# Varying an antibody Fv against a DUF4160 protein

The target was a DUF4160 domain-containing protein from Alphaproteobacteria.

Target sequence: MPTVHRVGRFRFMIYANDHDPAHVHVFCDGREIIINLGETEATIRDIDPGVKRADVREAFRIAVEQREALLSAWRKIDAQRS

Starting Fv, numbered sequentially along each chain: VH: QVQLVQSGAEVKKPGASVKVSCKAFGYDIVLHHTHWVRQAPGQGLEWVGWILLLLNTKNYAQKFQGRVTMTRDTSISTAYMELSRLRSDDTAVYYCARIKLPPMNKSIWGQGTMVTVSS VL: DIQMTQSPSSVSASVGDRVTIACRASESISSELNWYQQRPGKAPQLLIYAASNLDSGVPSRFSGSGSGTDFTLTINSLQPEDFATYYCQQTFTERYTFGGGTKLEIK

In silico complex, binder last:
Amino acid sequence: MPTVHRVGRFRFMIYANDHDPAHVHVFCDGREIIINLGETEATIRDIDPGVKRADVREAFRIAVEQREALLSAWRKIDAQRS
Amino acid sequence: QVQLVQSGAEVKKPGASVKVSCKAFGYDIVLHHTHWVRQAPGQGLEWVGWILLLLNTKNYAQKFQGRVTMTRDTSISTAYMELSRLRSDDTAVYYCARIKLPPMNKSIWGQGTMVTVSS
Amino acid sequence: DIQMTQSPSSVSASVGDRVTIACRASESISSELNWYQQRPGKAPQLLIYAASNLDSGVPSRFSGSGSGTDFTLTINSLQPEDFATYYCQQTFTERYTFGGGTKLEIK
């Protein structure tokens, strides 16, 4: 059961069945950007073909800004997996 | 056609630096990680690191921290890897690559650049 | 970093044989493992991604399996062009690592 947060045009999802390291799936226009939340800073993990540069920059900016909140959500979901 | 084209072979003395270029054709290199992988003669593949040109973010293998620098020139679709303070065991073929993750990205490897470090 | 151990380091086989190559990760990597083929003097070429998915254009005699820490590459009915070195690579963490390689030689 994925957790969904909508920020602007982006849906930030954390799947119930996902694995470490902590990451978020960001959807925009049916395409996916995967962002690792990291221990200290977020990084891009992968970008679907056809995602626009501007959308990647904006999704990443939001993930950096919201990193602690997204990481808190990850930890809640991770605790439920056991 | 999608490809990565690397600069030519280099011969260097110990203590020097080398900078290898990797130019992309047929895809937007800015949006995909460019990996650097080396292979010493008769040896296996060794991951050096990656750069994401869009954000100028990098991750280097621990072994190369402090000696490797990865840079970009987005105007010519080119990634660079510079290795400093060369020693003889840095002699290897250096590859750049786009490494496949989820099914929508294709794996692409450059032709390799031989770097020979000898006195 | 995650260590990847390949076995065997080399194997001799004949055309038509079935060969299995093992790769073990020092910790779970889920299914985030690639297999590469490298012919002498050439860059590596992807065979399998995400443990079991054949890359486009790869013959069906190649297959991959496994998850967690234990993975295998199987080549059914070896062909002359299959004599090469094979590498596994984990893509689970941000610092990728390769196995030591398995050289497949003609008997």
């Amino acid at each position: 059961m994925p957790t969904v947060h909508r920020v602007g045009r982006f849906r930030f999802m954390i799947y119930a069945n996902d694995h470490d390291p902590a990451h978020v799936h960001v959807f925009c226009d049916g395409r996916e950007i995967i962002i690792n939340l990291g221990e200290t800073e977020a990084t891009i993990r992968d970008i679907d073909p056809g995602v626009k540069r501007a959308d990647v920059r904006e999704a990443f900016r939001i993930a950096v800004e919201q990193r602690e909140a997204l990481l808190s959500a990850w930890r809640k979901i991770d605790a439920q997996r056991s | 056609q999608v490809q990565l084209v690397q600069s030519g072979a280099e011969v260097k003395k110990p203590g020097a630096s080398v900078k290898v270029s990797c130019k992309a054709f047929g895809y937007d290199i800015v949006l995909h990680h460019t990996h650097w992988v080396r292979q010493a003669p008769g040896q296996g593949l060794e991951w050096v690191g990656w750069i994401l040109l869009l954000l100028n973010t990098k991750n280097y293998a621990q072994k190369f921290q402090g000696r490797v620098t990865m840079t970009r020139d987005t105007s010519i679709s080119t990634a660079y890897m510079e290795l400093s303070r060369l020693r003889s065991d840095d002699t290897a073929v250096y590859y750049c690559a786009r490494i496949k993750l989820p099914p929508m990205n294709k794996s692409i490897w450059g032709q390799g650049t031989m770097v020979t470090v000898s006195s | 970093d995650i260590q990847m151990t390949q076995s065997p380091s080399s194997v001799s086989a004949s055309v038509g044989d079935r060969v299995t190559i093992a790769c073990r990760a020092s910790e779970s990597i889920s299914s985030e493992l690639n297999w590469y083929q490298q012919r002498p003097g050439k860059a590596p070429q992807l065979l399998i991604y995400a443990a079991s998915n054949l890359d486009s254009g790869v013959p069906s005699r190649f297959s991959g399996s496994g998850s967690g820490t234990d993975f295998t590459l199987t080549i059914n009915s070896l062909q002359p062009e299959d004599f090469a070195t094979y590498y596994c690579q984990q893509t689970f963490t941000e610092r990728y690592t390769f196995g030591g390689g398995t050289k497949l030689e003609i008997k």

All structures and effects here were computed rather than measured, with each outcome resting on how a predicted interface was rated.

## 1. Light E94D

Light E94D, in CDR-L3, left predicted binding about the same, so the starting design remained the incumbent. The shorter aspartate kept the hydrogen bonds to target Asn36 and Thr43 but no longer packed against Thr43. That packing apparently contributed little.

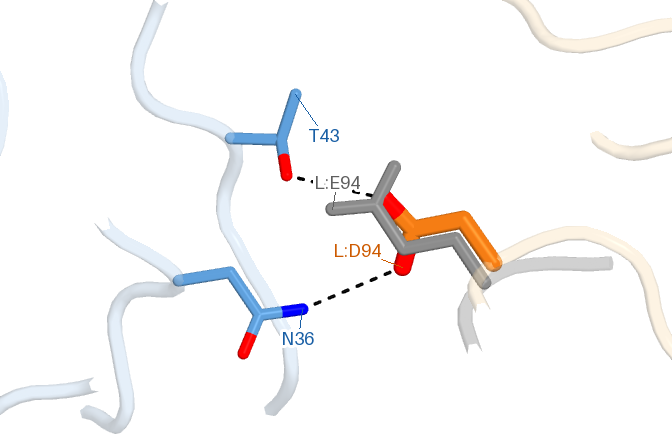
Light E94D beside target Asn36 and Thr43, with the old side chain gray, the new one orange and target residues blue. Each close-up shows one of several predicted models, with close polar atoms joined by dashes; some don't hold up in repeat predictions, and the text doesn't count them.

## 2. Heavy T57Q

The calculation strongly favored heavy T57Q, in CDR-H2, and this candidate became the incumbent. Threonine had made no lasting contact, whereas glutamine lay against target Thr43 and Phe60 and hydrogen-bonded to the backbone of Ile44. Its extra length probably brought the amide within reach of an available backbone group on this target strand.

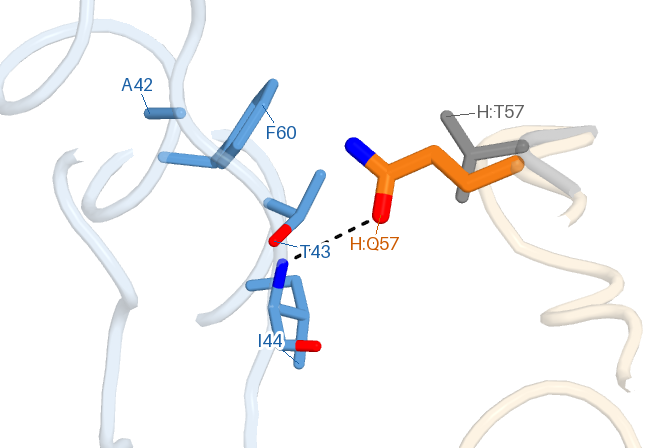
Heavy T57Q with target Ala42, Thr43, Ile44 and Phe60.

## 3. Heavy K100Y/light S30H

Heavy K100Y/light S30H made no clear difference to the calculation and was set aside. In CDR-H3, tyrosine gave up the lysine's salt bridge to target Asp46 and its hydrogen bond to the Ile47 backbone. In CDR-L1, histidine packed against target His19, which serine had only grazed, and light Phe92 also gained contact there. The losses and gains may have cancelled, but neither mutation was tested alone.

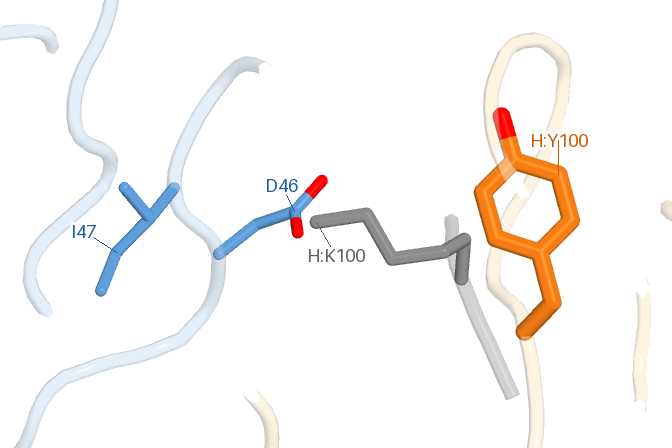
Heavy K100Y near target Asp46 and Ile47.

## 4. Heavy V30A/H32Q

With heavy V30A/H32Q in CDR-H1, the Fv was predicted to bind more tightly, and both mutations were carried forward. Alanine only brushed target Arg53, where valine had packed, and glutamine was as marginal a neighbor of target Ile47 as histidine had been. These contacts did not explain the gain, and neither mutation could be credited separately.

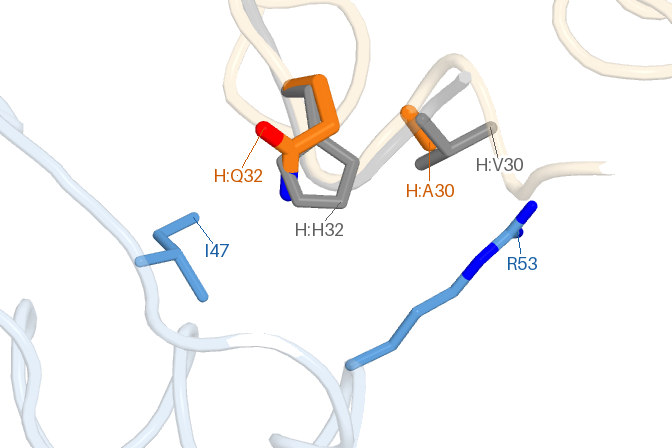
Heavy V30A/H32Q with target Ile47 and Arg53.

## 5. Heavy M104R

Heavy M104R, in CDR-H3, was neither favored nor disfavored, so methionine stayed. Arginine preserved the packing against target Pro49, added packing against Asp46, and formed salt bridges with target Glu32, Asp46 and Asp48. Charged groups must shed water to pair up, a cost that may have consumed the benefit here.

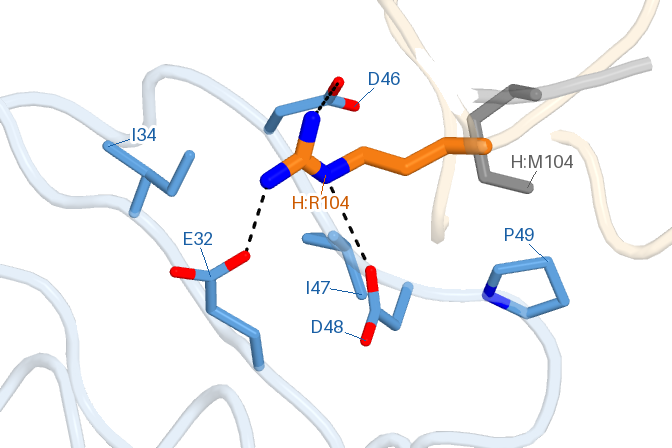
Heavy M104R with target Glu32, Asp46, Asp48 and Pro49.

## 6. Heavy L31V

Predicted binding held steady with heavy L31V, in CDR-H1, and the incumbent stood. Valine rested against target Arg53 and Val56 as leucine had, suggesting that either aliphatic side chain suited this helix. Heavy Gln32 gained hydrogen bonds to the backbone of target Ile47 and Asp48, and heavy Leu52 reached target Ile47, without evident benefit.

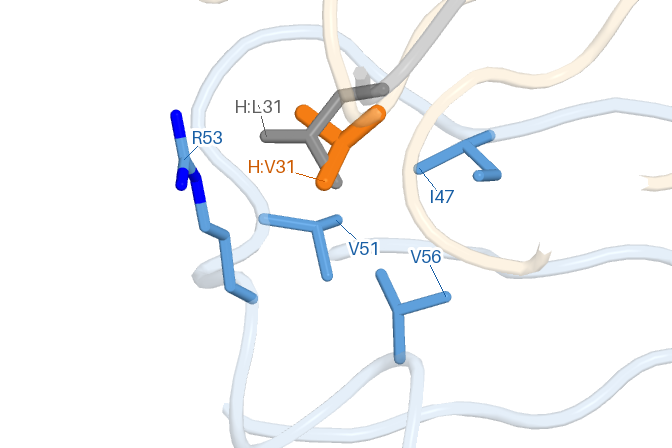
Heavy L31V among target Ile47, Val51, Arg53 and Val56.

## 7. Heavy L55Y

The candidate carrying heavy L55Y, in CDR-H2, was predicted to bind far more weakly and was dropped. Tyrosine kept leucine's contacts with target Ile44 and Phe60 and added Arg57, while heavy Gln32 bonded to the target Ile47 backbone. However, heavy Leu54 lost its packing against target Arg57, as did heavy Gln57 against target Phe60. The bulky ring probably crowded neighbors that already fitted well.

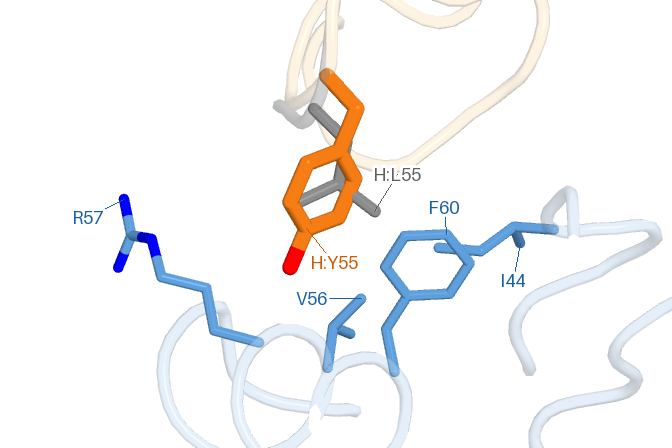
Heavy L55Y with target Ile44, Val56, Arg57 and Phe60.

## 8. Light F92Y

The calculation was indifferent to light F92Y, in CDR-L3, and phenylalanine was retained. Both residues packed against target Pro21 and bonded through their own backbone to target Arg45. Tyrosine traded packing on target Asp20 for packing on His19 and a hydrogen bond to the Asp20 backbone. This target loop seemed to accept either ring.

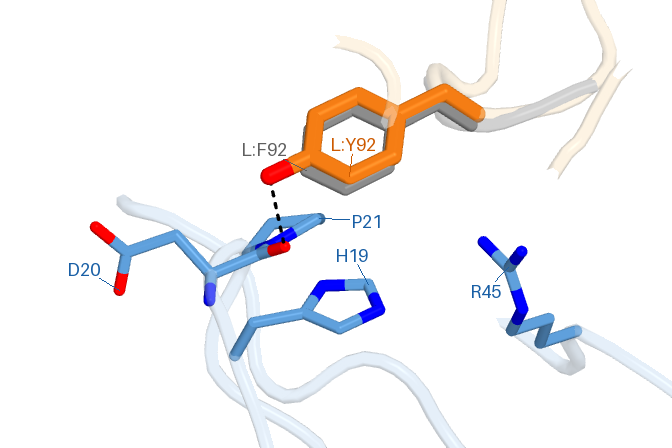
Light F92Y beside target His19, Asp20, Pro21 and Arg45.

## 9. Heavy Q57N/light F92Y

Heavy Q57N/light F92Y was disfavored by the calculation and discarded. Asparagine, one methylene shorter than glutamine, lost the hydrogen bond to the target Ile44 backbone and the packing against Thr43 and Phe60. The tyrosine kept phenylalanine's contacts and bonded to the target Asp20 backbone, and heavy Gln32 bonded to that of target Ile47. Since light F92Y alone had been neutral, the shortened reach of heavy Asn57 was the likely cause.

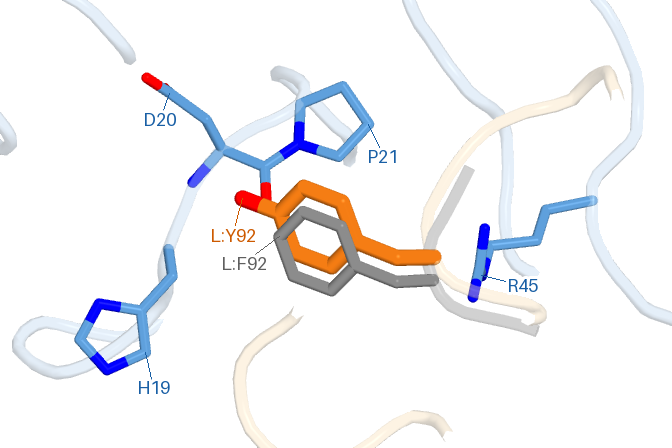
Light F92Y with target His19, Asp20, Pro21 and Arg45.

## 10. Heavy P102R

Tighter binding was predicted for heavy P102R, in CDR-H3, which joined the incumbent. Proline had scarcely reached target Asp46. Arginine formed salt bridges with target Glu32, Asp46 and Asp48 and packed against Ile34 and Asp46, while heavy Asn105 gained hydrogen bonds to target Asp46 and the Ile47 backbone.

Heavy M104R had reached the same acidic residues to no effect, so charge pairing alone seemed an incomplete explanation. The packing on target Ile34, or a loop that settled differently without proline, may have made the difference.

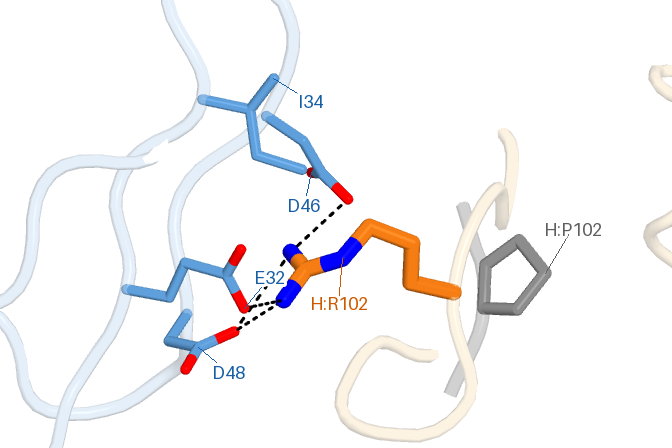
Heavy P102R with target Glu32, Ile34, Asp46 and Asp48.

## 11. Heavy D28E/H33E

The calculation strongly disfavored heavy D28E/H33E, in CDR-H1, and neither mutation was kept. Heavy Glu28 maintained the salt bridge to target Arg53. Heavy Glu33 lost histidine's hydrogen bond to the target Ile44 backbone and its packing against Ile44 and Arg45, and heavy Gln57 came away from target Thr43. The contacts pointed to H33E, since a charged glutamate cannot donate a hydrogen bond as histidine can, but no candidate isolated it.

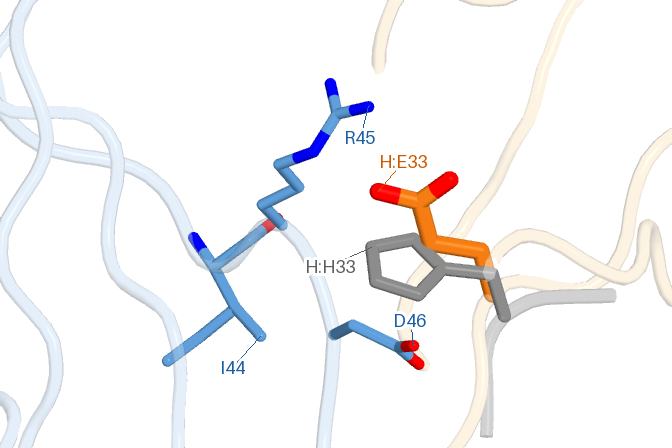
Heavy H33E beside target Ile44, Arg45 and Asp46.

## 12. Heavy N105W

Heavy N105W, in CDR-H3, came out level with the incumbent and was not adopted. Tryptophan kept the hydrogen bond to the target Ile47 backbone and the contact with Pro49. It replaced asparagine's bond to target Asp46 with packing against Asp48, apparently an even exchange.

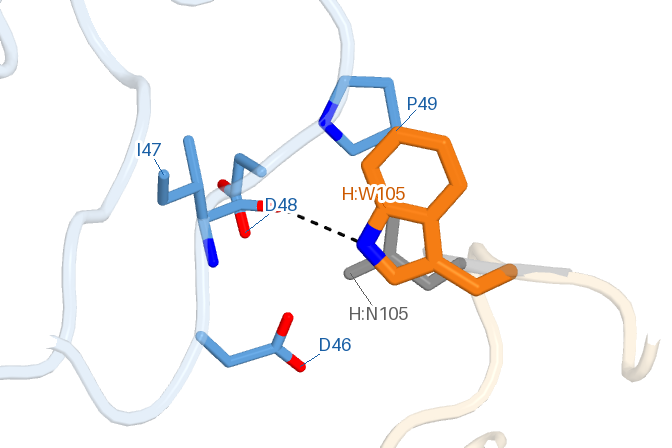
Heavy N105W with target Asp46, Ile47, Asp48 and Pro49.

## 13. Light E94S

Light E94S had no appreciable effect on predicted binding, and glutamate remained. In the incumbent, this CDR-L3 residue packed against target Thr43 and hydrogen-bonded to it. Serine made no persistent contact, which suggested that both interactions were dispensable.

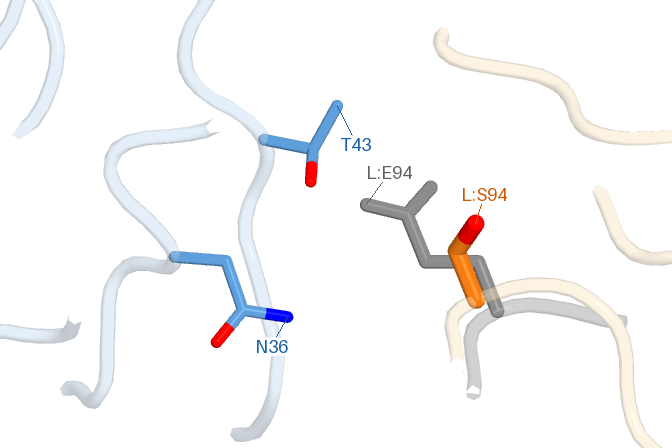
Light E94S near target Asn36 and Thr43.

## 14. Light E94Y

The calculation showed no preference for light E94Y over the incumbent, which stayed. Tyrosine gave up glutamate's contacts with target Thr43 and lay against Pro21 and Asn36 instead. With acidic, small polar and aromatic residues faring alike, the position appeared permissive.

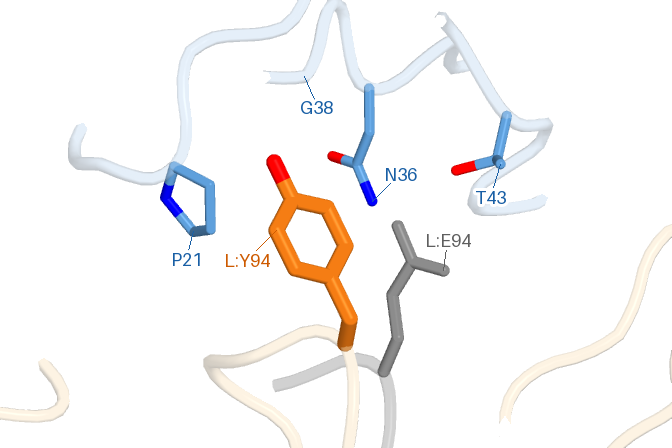
Light E94Y with target Pro21, Asn36, Gly38 and Thr43.

## 15. Heavy H33N

With heavy H33N, the Fv was predicted to bind about as tightly as before, so histidine was kept. Asparagine lost the ring's packing against target Ile44 and Arg45 but hydrogen-bonded to the backbone of both, and heavy Trp50 gained contact with target Thr43. Set beside the glutamate in candidate 11, this suggested that bonding to the strand mattered more than having a ring.

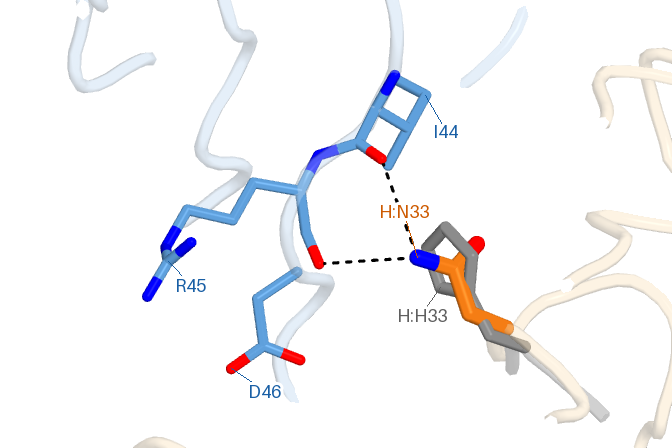
Heavy H33N beside target Ile44, Arg45 and Asp46.

## 16. Heavy Q32F

Heavy Q32F, in CDR-H1, left the prediction essentially unchanged and was passed over. Phenylalanine exchanged glutamine's hydrogen bond to the target Ile47 backbone for packing against Pro49, while heavy Leu31 lost its packing on target Val56. The glutamine's bond therefore seemed replaceable.

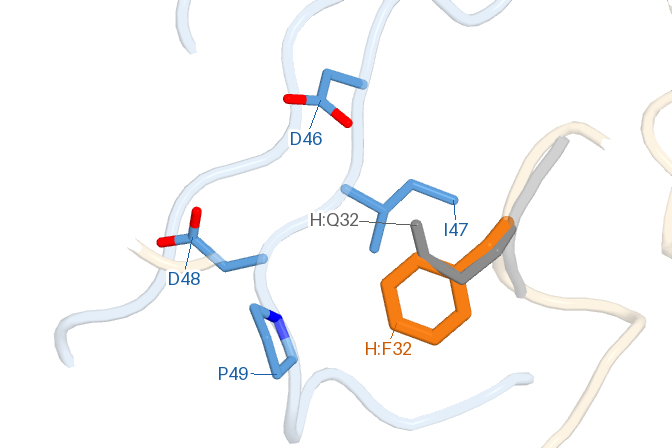
Heavy Q32F with target Asp46, Ile47, Asp48 and Pro49.

## 17. Heavy L101D

Weaker binding was predicted for heavy L101D, in CDR-H3, and it was rejected. Leucine had packed against target Arg45 and Asp46, whereas aspartate put a negative charge close to Asp46. Heavy Asn105 also lost its contacts with target Ile47 and Pro49, and light Glu94 its packing on target Thr43. Repulsion and lost packing probably combined to unsettle the loop.

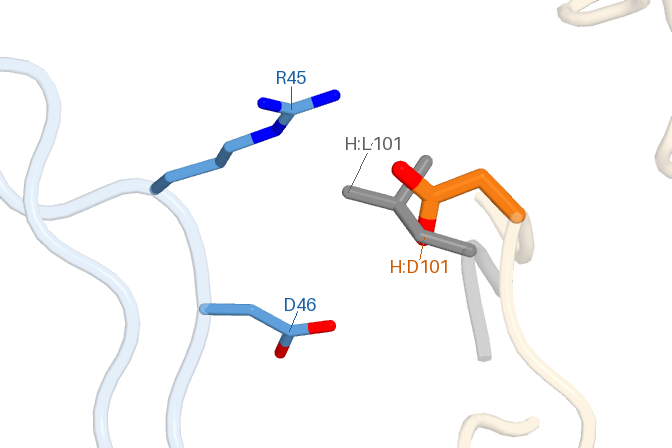
Heavy L101D near target Arg45 and Asp46.

## 18. Light E32D

Light E32D, in CDR-L1, was neutral in the calculation and did not displace the incumbent. Aspartate kept the salt bridge to target Arg45 but lost glutamate's hydrogen bond and packing with target His19. Those His19 contacts apparently counted for little.

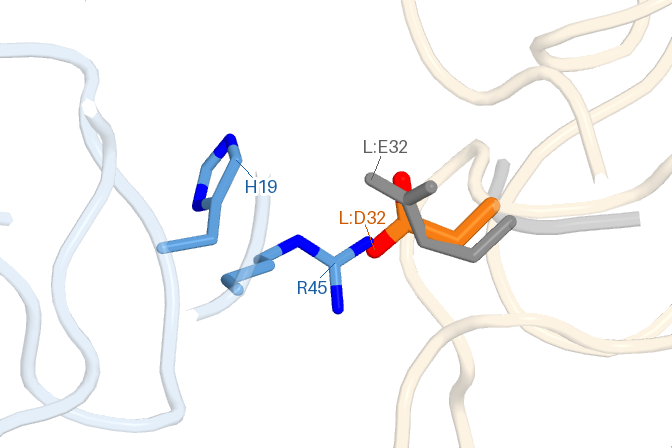
Light E32D with target His19 and Arg45.

## The resulting design

The best design was candidate 10, carrying heavy V30A/H32Q/T57Q/P102R with the light chain unchanged. It was predicted to bind far more tightly than the starting Fv, and its interface was modelled with confidence.

Final sequence: VH: QVQLVQSGAEVKKPGASVKVSCKAFGYDIALQHTHWVRQAPGQGLEWVGWILLLLNQKNYAQKFQGRVTMTRDTSISTAYMELSRLRSDDTAVYYCARIKLRPMNKSIWGQGTMVTVSS VL: DIQMTQSPSSVSASVGDRVTIACRASESISSELNWYQQRPGKAPQLLIYAASNLDSGVPSRFSGSGSGTDFTLTINSLQPEDFATYYCQQTFTERYTFGGGTKLEIK

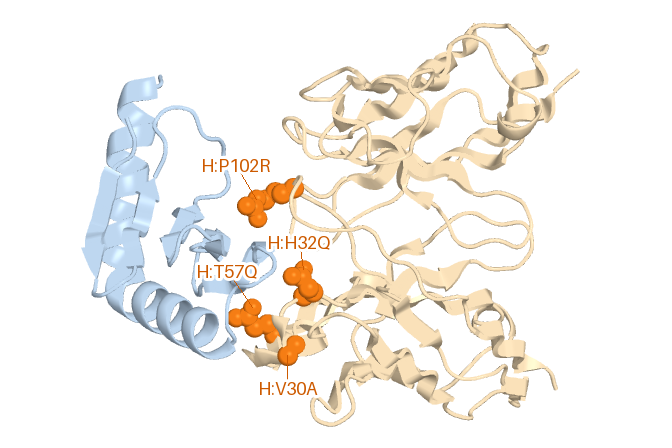
The whole final complex, with the target pale blue, the binder pale orange and side chains that differ from the start as orange spheres.

## What this target wants from a binder

The predictions favored a binder that engaged the target strand from Thr43 to Ile47, especially its backbone. Heavy position 57 did best with the reach of glutamine, ahead of the shorter threonine and asparagine. Heavy position 33 suited a hydrogen-bond donor, either histidine or asparagine. At the acidic patch of target Glu32, Asp46 and Asp48, arginine was favored at heavy position 102 but brought no gain at 104.

Around these polar contacts, the calculation preferred leucine at heavy position 55, against target Ile44 and Phe60, and at heavy position 101, against target Arg45 and Asp46. Heavy Ala30 and Gln32 were favored as a pair, for reasons the contacts left unclear. Light positions 32, 92 and 94 tolerated the replacements tried.

The predictions argued against a bulky ring at heavy position 55, a negative charge at heavy position 101 and, less certainly, glutamate at heavy position 33.